# Mutating a minibinder against an archaeal DUF4258 protein

The target is an archaeal protein containing a DUF4258 domain, and the binder is a helical minibinder of 94 residues.

Target sequence: MNIENIYNDMLKLKEQVKELIYNERYAIQWHHILSHHPNITESDIINGLLYGLYKPDQEIDGRYISWSRMNYPPRLIRIVFKVDETDAGSFVRVITAFDEE

Starting binder: MEEEIFEELLEFFENFLPREEVRKARRWLERSPAFEALLELLSEVGFTDEELQPVFEMLLFVIIFEDPDDSEKGEEAIEQVYRYARRIARRKAQ

Predicted structure:
Amino acid sequence: MNIENIYNDMLKLKEQVKELIYNERYAIQWHHILSHHPNITESDIINGLLYGLYKPDQEIDGRYISWSRMNYPPRLIRIVFKVDETDAGSFVRVITAFDEE
Amino acid sequence: MEEEIFEELLEFFENFLPREEVRKARRWLERSPAFEALLELLSEVGFTDEELQPVFEMLLFVIIFEDPDDSEKGEEAIEQVYRYARRIARRKAQ
Repeated sequence: MNIENIYNDMLKLKEQVKELIYNERYAIQWHHILSHHPNITESDIINGLLYGLYKPDQEIDGRYISWSRMNYPPRLIRIVFKVDETDAGSFVRVITAFDEE
Repeated sequence: MEEEIFEELLEFFENFLPREEVRKARRWLERSPAFEALLELLSEVGFTDEELQPVFEMLLFVIIFEDPDDSEKGEEAIEQVYRYARRIARRKAQ
């Protein structure tokens, strides 16, 4: 495993995701999130995507996880997402999110 | 000093990991010869906060991705971070 390559790849991905979020090109699969974690908000997800630490999913290519600590209330949030490609361009698909202590 | 840098690293980890995982990471890194060499290098060269940030993020990836029970792969991953820091140190000396 090449640690520096993963780091650089995640930096590039984060810049792409920030641009997409800024342009409102994202979709959140709320049904999955609210059935298990009713207290997670859109603000939690957006802040996690903007400021969290990104890592690749070890089992699924093109799927990523953002890890971040939230303050209100204090929680560790994990956001599972991917970047979908369409004829109209890319967008961020938030597949699920969950909180842990 | 080296202890101050190590404490800064652990505080950084607390932003992303549960406290039990930070304690496990501390125990692992305390026993790593590669990490000991890395801390010495960071302290002697005097890395700025900006220069420390990539090193801290790469170490977090090691903690997340590598199994502490697989000591050979974990140590190799920490050695990769050390080699990155050596490259930065050499550039600073130029």

The site spans the target's N-terminal region (Met1, Ile3, Glu4, Tyr7) and a strand surface (Leu53, Lys55, Trp67, Arg69, Leu76). Binder helices 4 and 5 cover the N-terminal region, while helix 4, helix 1 and the loop after helix 1 meet the strands. All structures and effects described here come from a prediction model and may not reflect real binding.

Each variant is compared with its parent, the best design so far.

## 1. Phe65→Trp and Glu66→Leu

Binder Phe65, ending helix 4, rests against target Met1, Lys55, Pro56 and Gln58, and its neighbour Glu66 touches Met1. The modelled interaction is about as strong as before, so the parent stays. Both positions lose Met1, but Trp65 keeps the other partners and adds a backbone hydrogen bond to Gln58, which may compensate.

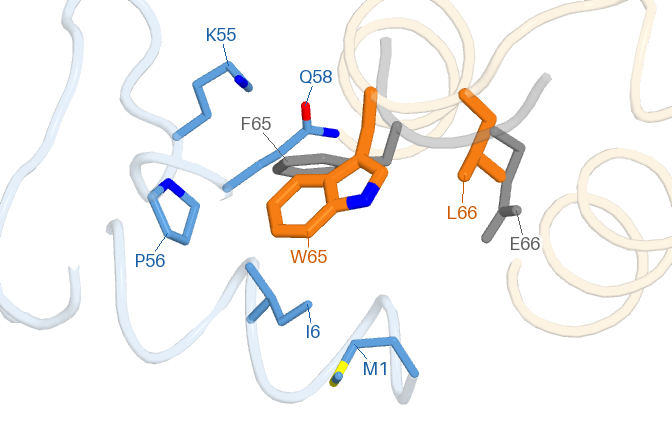
Phe65→Trp and Glu66→Leu, with old side chains gray, new ones orange, and target Met1, Lys55, Pro56 and Gln58 blue. Throughout, dashed lines are the polar contacts of just the one model drawn; the text follows the consensus of the predictions, so the two can differ.

## 2. Phe65→Lys

The same ring, lying between target Met1, Lys55, Pro56 and Gln58, gives way to a charged chain. This weakens the modelled interaction. Lys65 retains only Met1, probably because it offers less nonpolar surface and brings positive charge near target Lys55.

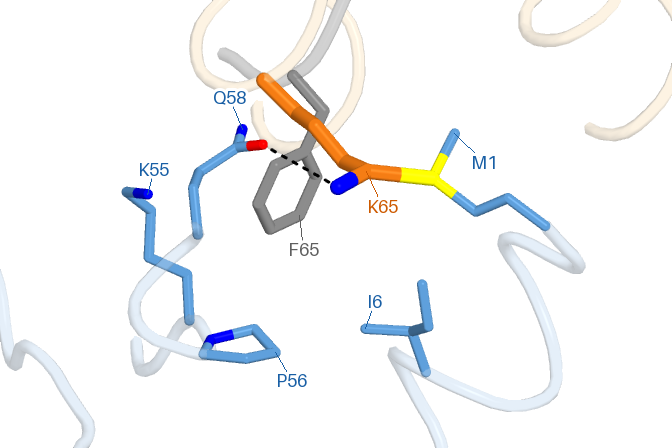
Phe65→Lys beside target Met1, Lys55, Pro56 and Gln58.

## 3. Glu66→Asp and Gln80→Tyr

Binder Glu66 touches target Met1, while Gln80 on helix 5 hydrogen-bonds to the backbone of Met1 and Ile3. The modelled interaction becomes far weaker, and the binder can no longer be placed reliably. Losing the glutamine's hydrogen bonds is a plausible cause, but neither mutation is tested alone.

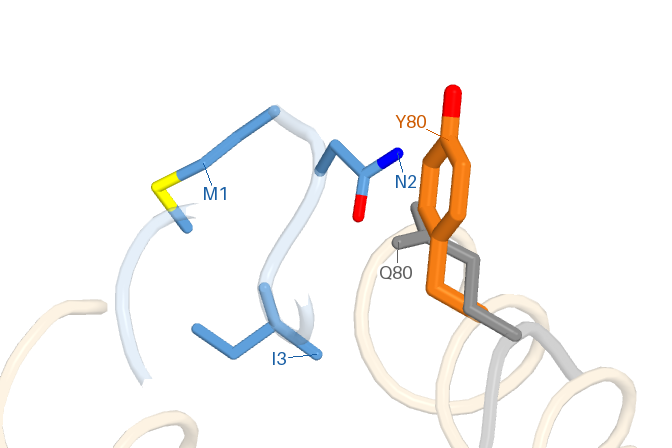
Gln80→Tyr beside target Met1, Asn2 and Ile3.

## 4. Pro18→Thr and Phe61→Leu

Pro18, in a binder loop, touches target Leu76, and Phe61 on helix 4 lies against target Tyr7 and Leu53. The modelled interaction gets stronger, making this variant the parent.

Thr18 keeps Leu76, while Leu61 meets target Ile6, Tyr7 and Lys55. Target Arg78 gains a backbone hydrogen bond with binder Phe16 and a salt bridge with binder Glu21, which also nears the like-charged target Glu100. Leucine may fit better, or removing proline may let the loop settle.

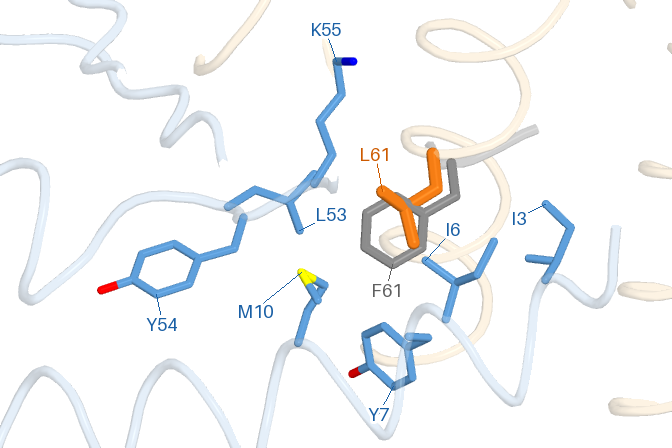
Phe61→Leu among target Ile6, Tyr7, Leu53 and Lys55.

## 5. Glu36→Arg

Glu36, on binder helix 3, has no lasting contact with the target. Reversing its charge makes little difference to the modelled interaction. Arg36 finds no partner either, apparently lying too far away.

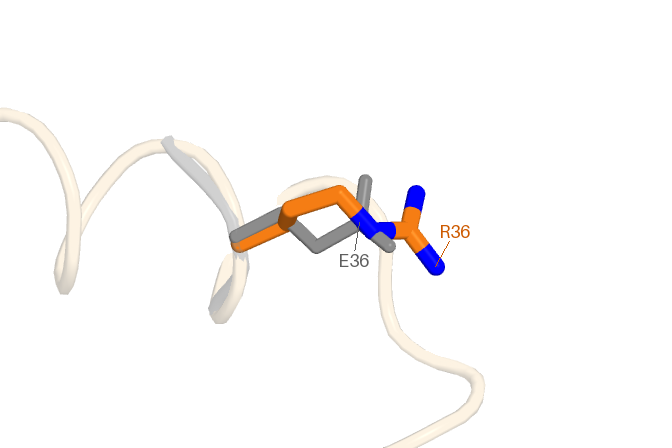
Glu36→Arg, with no target residue close enough to draw.

## 6. Ile64→Glu

On binder helix 4, Ile64 leans on target Lys55 and Trp67. The modelled interaction holds level. Glu64 keeps Trp67 and forms a salt bridge with Lys55, whose benefit may be spent on drawing the charges out of water.

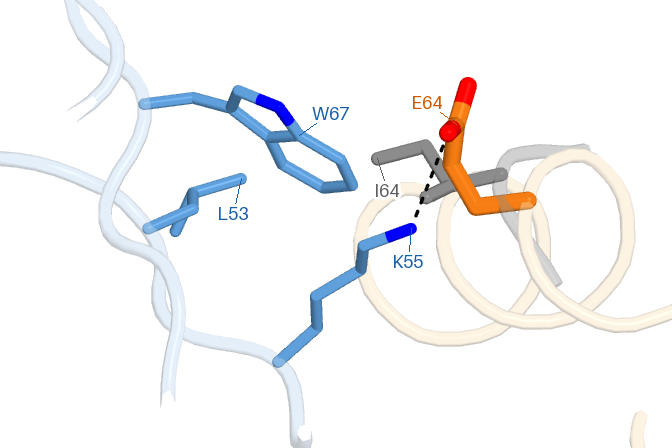
Ile64→Glu beside target Leu53, Lys55 and Trp67.

## 7. Glu21→Asp

Glu21, on binder helix 2, pairs with target Arg78 but sits near Glu100. Shortening it leaves the modelled interaction much the same. Asp21 has no persistent partner, so an attraction and a repulsion perhaps vanish together.

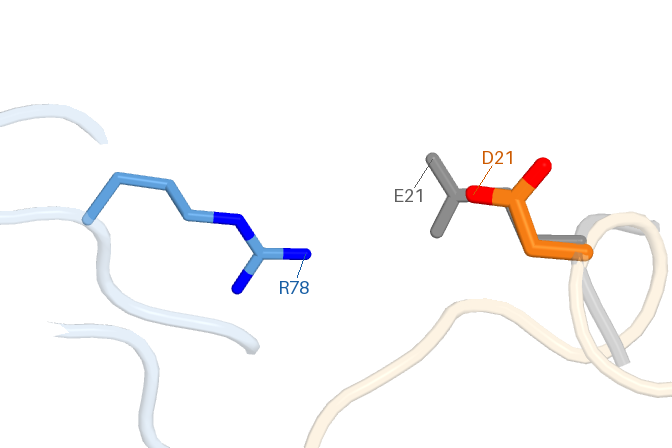
Glu21→Asp near target Arg78.

## 8. Phe16→Tyr

Phe16, on binder helix 1, contacts target Leu53, Trp67 and Ser68 and makes a backbone hydrogen bond to Arg78. No real change in the modelled interaction follows. Tyr16 keeps everything except Ser68, suggesting that the hydroxyl is tolerated but adds little.

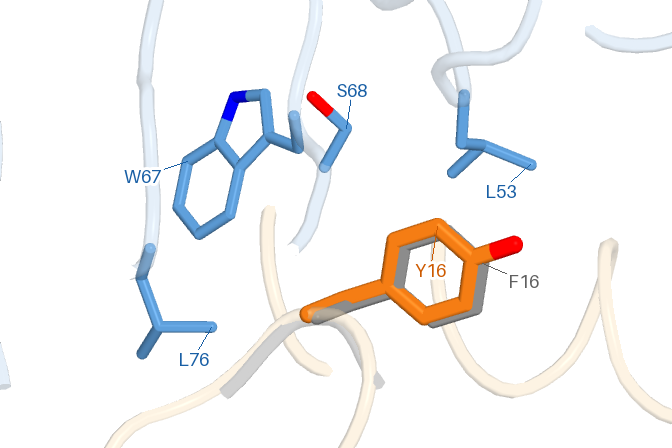
Phe16→Tyr beside target Leu53, Trp67 and Ser68.

## 9. Leu61→Ile and Arg87→Asn

Binder Leu61 touches target Ile6, Tyr7 and Lys55, and Arg87 on helix 5 forms a salt bridge with target Glu4. Together the mutations weaken the modelled interaction. Ile61 holds only Tyr7, perhaps because branching nearer the backbone fits poorly, and Asn87 loses the salt bridge. Either loss could be responsible.

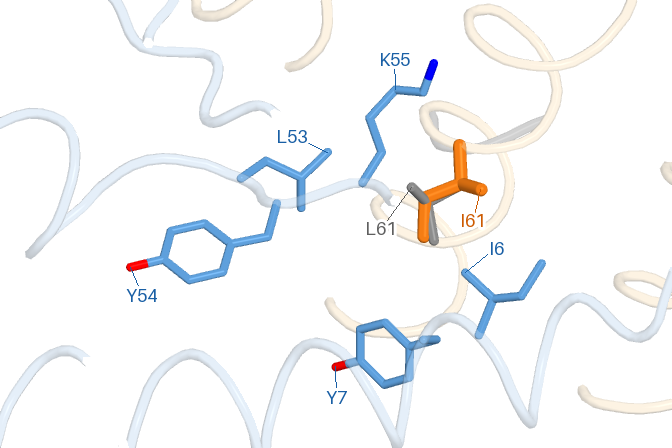
Leu61→Ile among target Ile6, Tyr7 and Lys55.

## 10. Phe65→Leu

In the parent, still variant 4, Phe65 meets target Met1, Ile6, Pro56 and Gln58. With leucine the modelled interaction grows stronger, and the mutation is carried forward.

Leu65 trades Pro56 for target Lys55 and preserves a backbone hydrogen bond to Gln58. Elsewhere, binder Glu21 no longer sits close to target Glu100. A compact nonpolar side chain seems to suit this patch better than a broad ring or a charge.

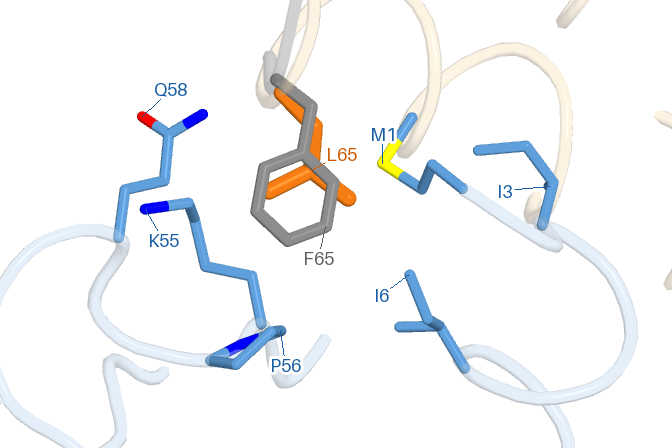
Phe65→Leu among target Met1, Ile6, Lys55 and Gln58.

## 11. Thr18→Ser and Glu66→Ile

In the binder's loops, Thr18 touches target Leu76 and Glu101, and Glu66 touches target Met1. The modelled interaction hardly shifts. Ser18 only grazes Leu76, while Ile66 stays on Met1. Both mutations may be neutral, or their effects may cancel.

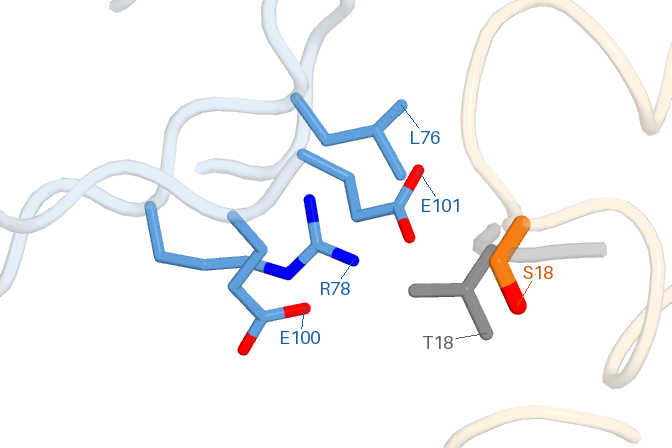
Thr18→Ser near target Leu76 and Glu101.

## 12. Phe16→Tyr

In the current parent, Phe16 rests on target Leu53 alone. Tyrosine again leaves the modelled interaction essentially unchanged. It keeps that contact, and its hydroxyl appears to find no partner.

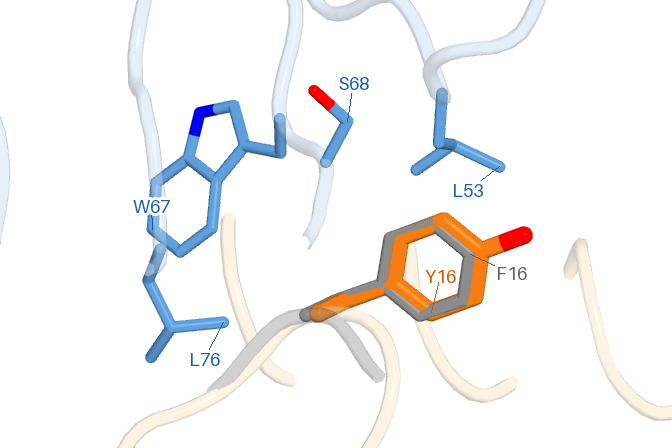
Phe16→Tyr near target Leu53 and Trp67.

## 13. Glu14→Arg and Glu57→Ile

Binder Glu14, on helix 1, makes a backbone hydrogen bond to target Arg69. Glu57, on helix 4, touches target Leu53 and Tyr7 and hydrogen-bonds to the latter. The modelled interaction stays comparable.

Arg14 keeps the backbone bond, which needs no particular side chain. Ile57 retains only packing against Tyr7, so the hydrogen bond there may be dispensable.

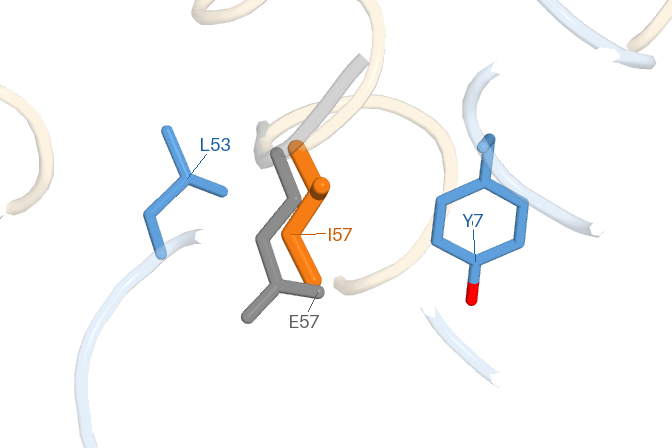
Glu57→Ile beside target Tyr7 and Leu53.

## 14. Phe16→Leu and Leu65→Lys

Binder Phe16 lies on target Leu53, and Leu65 on target Met1, Ile6, Lys55 and Gln58. The result is a weaker modelled interaction. Leu16 shifts to target Ser68, Lys65 loses Met1 and Lys55, and binder Glu66 also leaves Met1. Variant 2 makes lysine the likelier cause, though this pair cannot establish that.

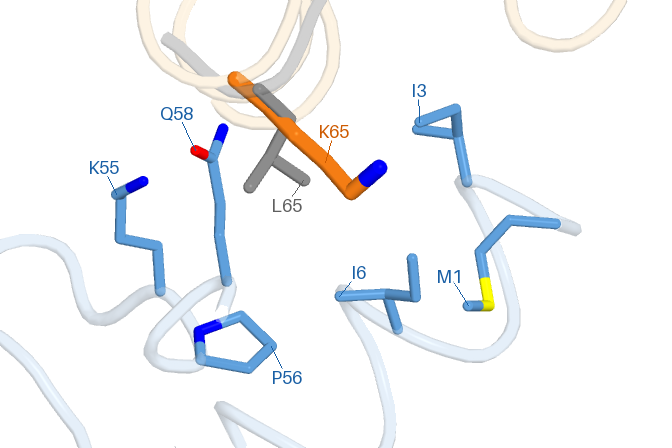
Leu65→Lys among target Met1, Ile6, Lys55 and Gln58.

## 15. Ile64→Ser and Glu66→Ile

Binder Ile64 contacts target Lys55 and Trp67, while Glu66 contacts target Met1. The modelled interaction strengthens, and both mutations enter the parent.

The new residues keep the same partners. Nearby, binder Leu60 moves from target Leu53 to Trp67, and binder Leu65 loses Lys55. Isoleucine may suit the nonpolar methionine, and serine may let helix 4 settle, but the contacts do not clearly explain the gain.

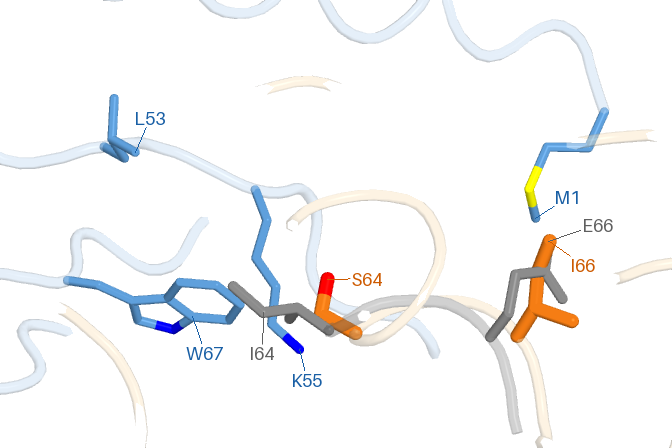
Ile64→Ser and Glu66→Ile beside target Met1, Lys55 and Trp67.

## 16. Leu17→Val

Leu17, in the loop after binder helix 1, reaches target Trp67. The modelled interaction remains similar with valine. Val17 merely brushes target Arg69, Leu76 and Arg78, and binder Phe16 loses its backbone bond to Arg78. The contacts do not show why these losses cost so little.

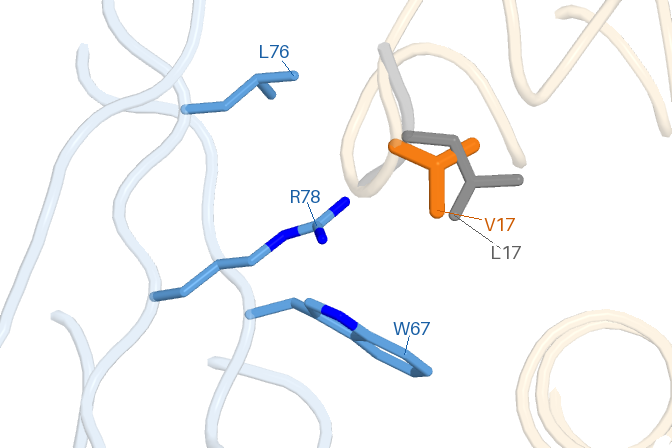
Leu17→Val near target Trp67, Leu76 and Arg78.

## 17. Phe16→Leu and Arg87→Glu

Binder Phe16 touches target Leu53 and Trp67, with a backbone bond to Arg78, and binder Arg87 pairs with target Glu4. The modelled interaction is about equal to the parent's. Leu16 preserves the ring's contacts, whereas Glu87 loses the salt bridge. That bridge thus looks dispensable, hinting that Leu61→Ile mattered more in variant 9.

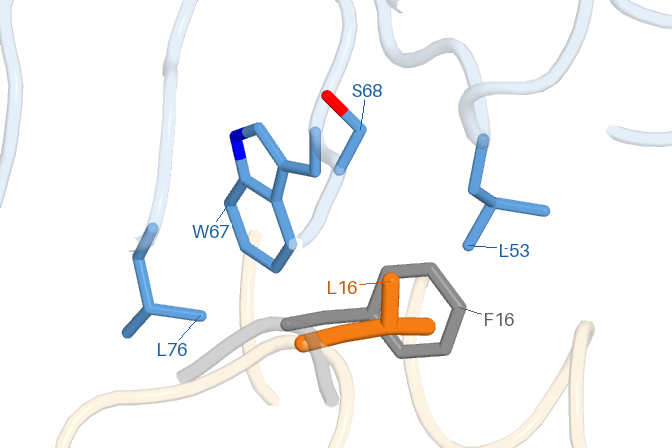
Phe16→Leu beside target Leu53 and Trp67.

## The final design

Variant 15 is the best overall, with a modelled interaction far stronger than the starting binder's. It carries Pro18→Thr, Phe61→Leu, Ile64→Ser, Phe65→Leu and Glu66→Ile.

Final binder: MEEEIFEELLEFFENFLTREEVRKARRWLERSPAFEALLELLSEVGFTDEELQPVFEMLLLVISLIDPDDSEKGEEAIEQVYRYARRIARRKAQ

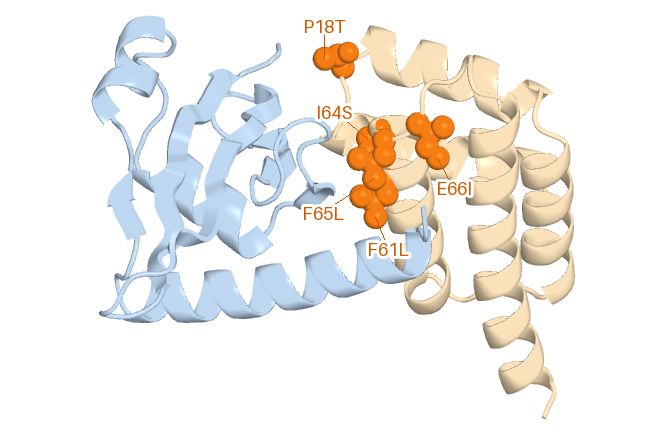
The final complex, with the target pale blue, the binder pale orange and the mutated side chains as orange spheres.

## What this target wants from a binder

The predictions favor a largely nonpolar helix 4 bridging the target's N-terminal helix and strands. Leucine at binder position 65, against target Met1, Ile6 and Gln58, has the clearest support. Binder Leu61 on target Tyr7 and Lys55, a small Ser64 by Trp67, a nonpolar Ile66 on Met1 and Thr18 in the loop are also favored, though each arrived in a pair. Binder Met58 and Val62 cover target Ile3 but remain untested.

Binder position 16 appears to accept aromatic or aliphatic side chains against target Leu53, while positions 14 and 15 hold Arg69 through backbone bonds. Salt bridges from binder positions 21, 64 and 87 bring little evident predicted benefit.

The predictions argue against lysine at position 65. Less certainly, they disfavor isoleucine at 61 and a bulky ring in place of Gln80, whose amide holds the target's N-terminal backbone.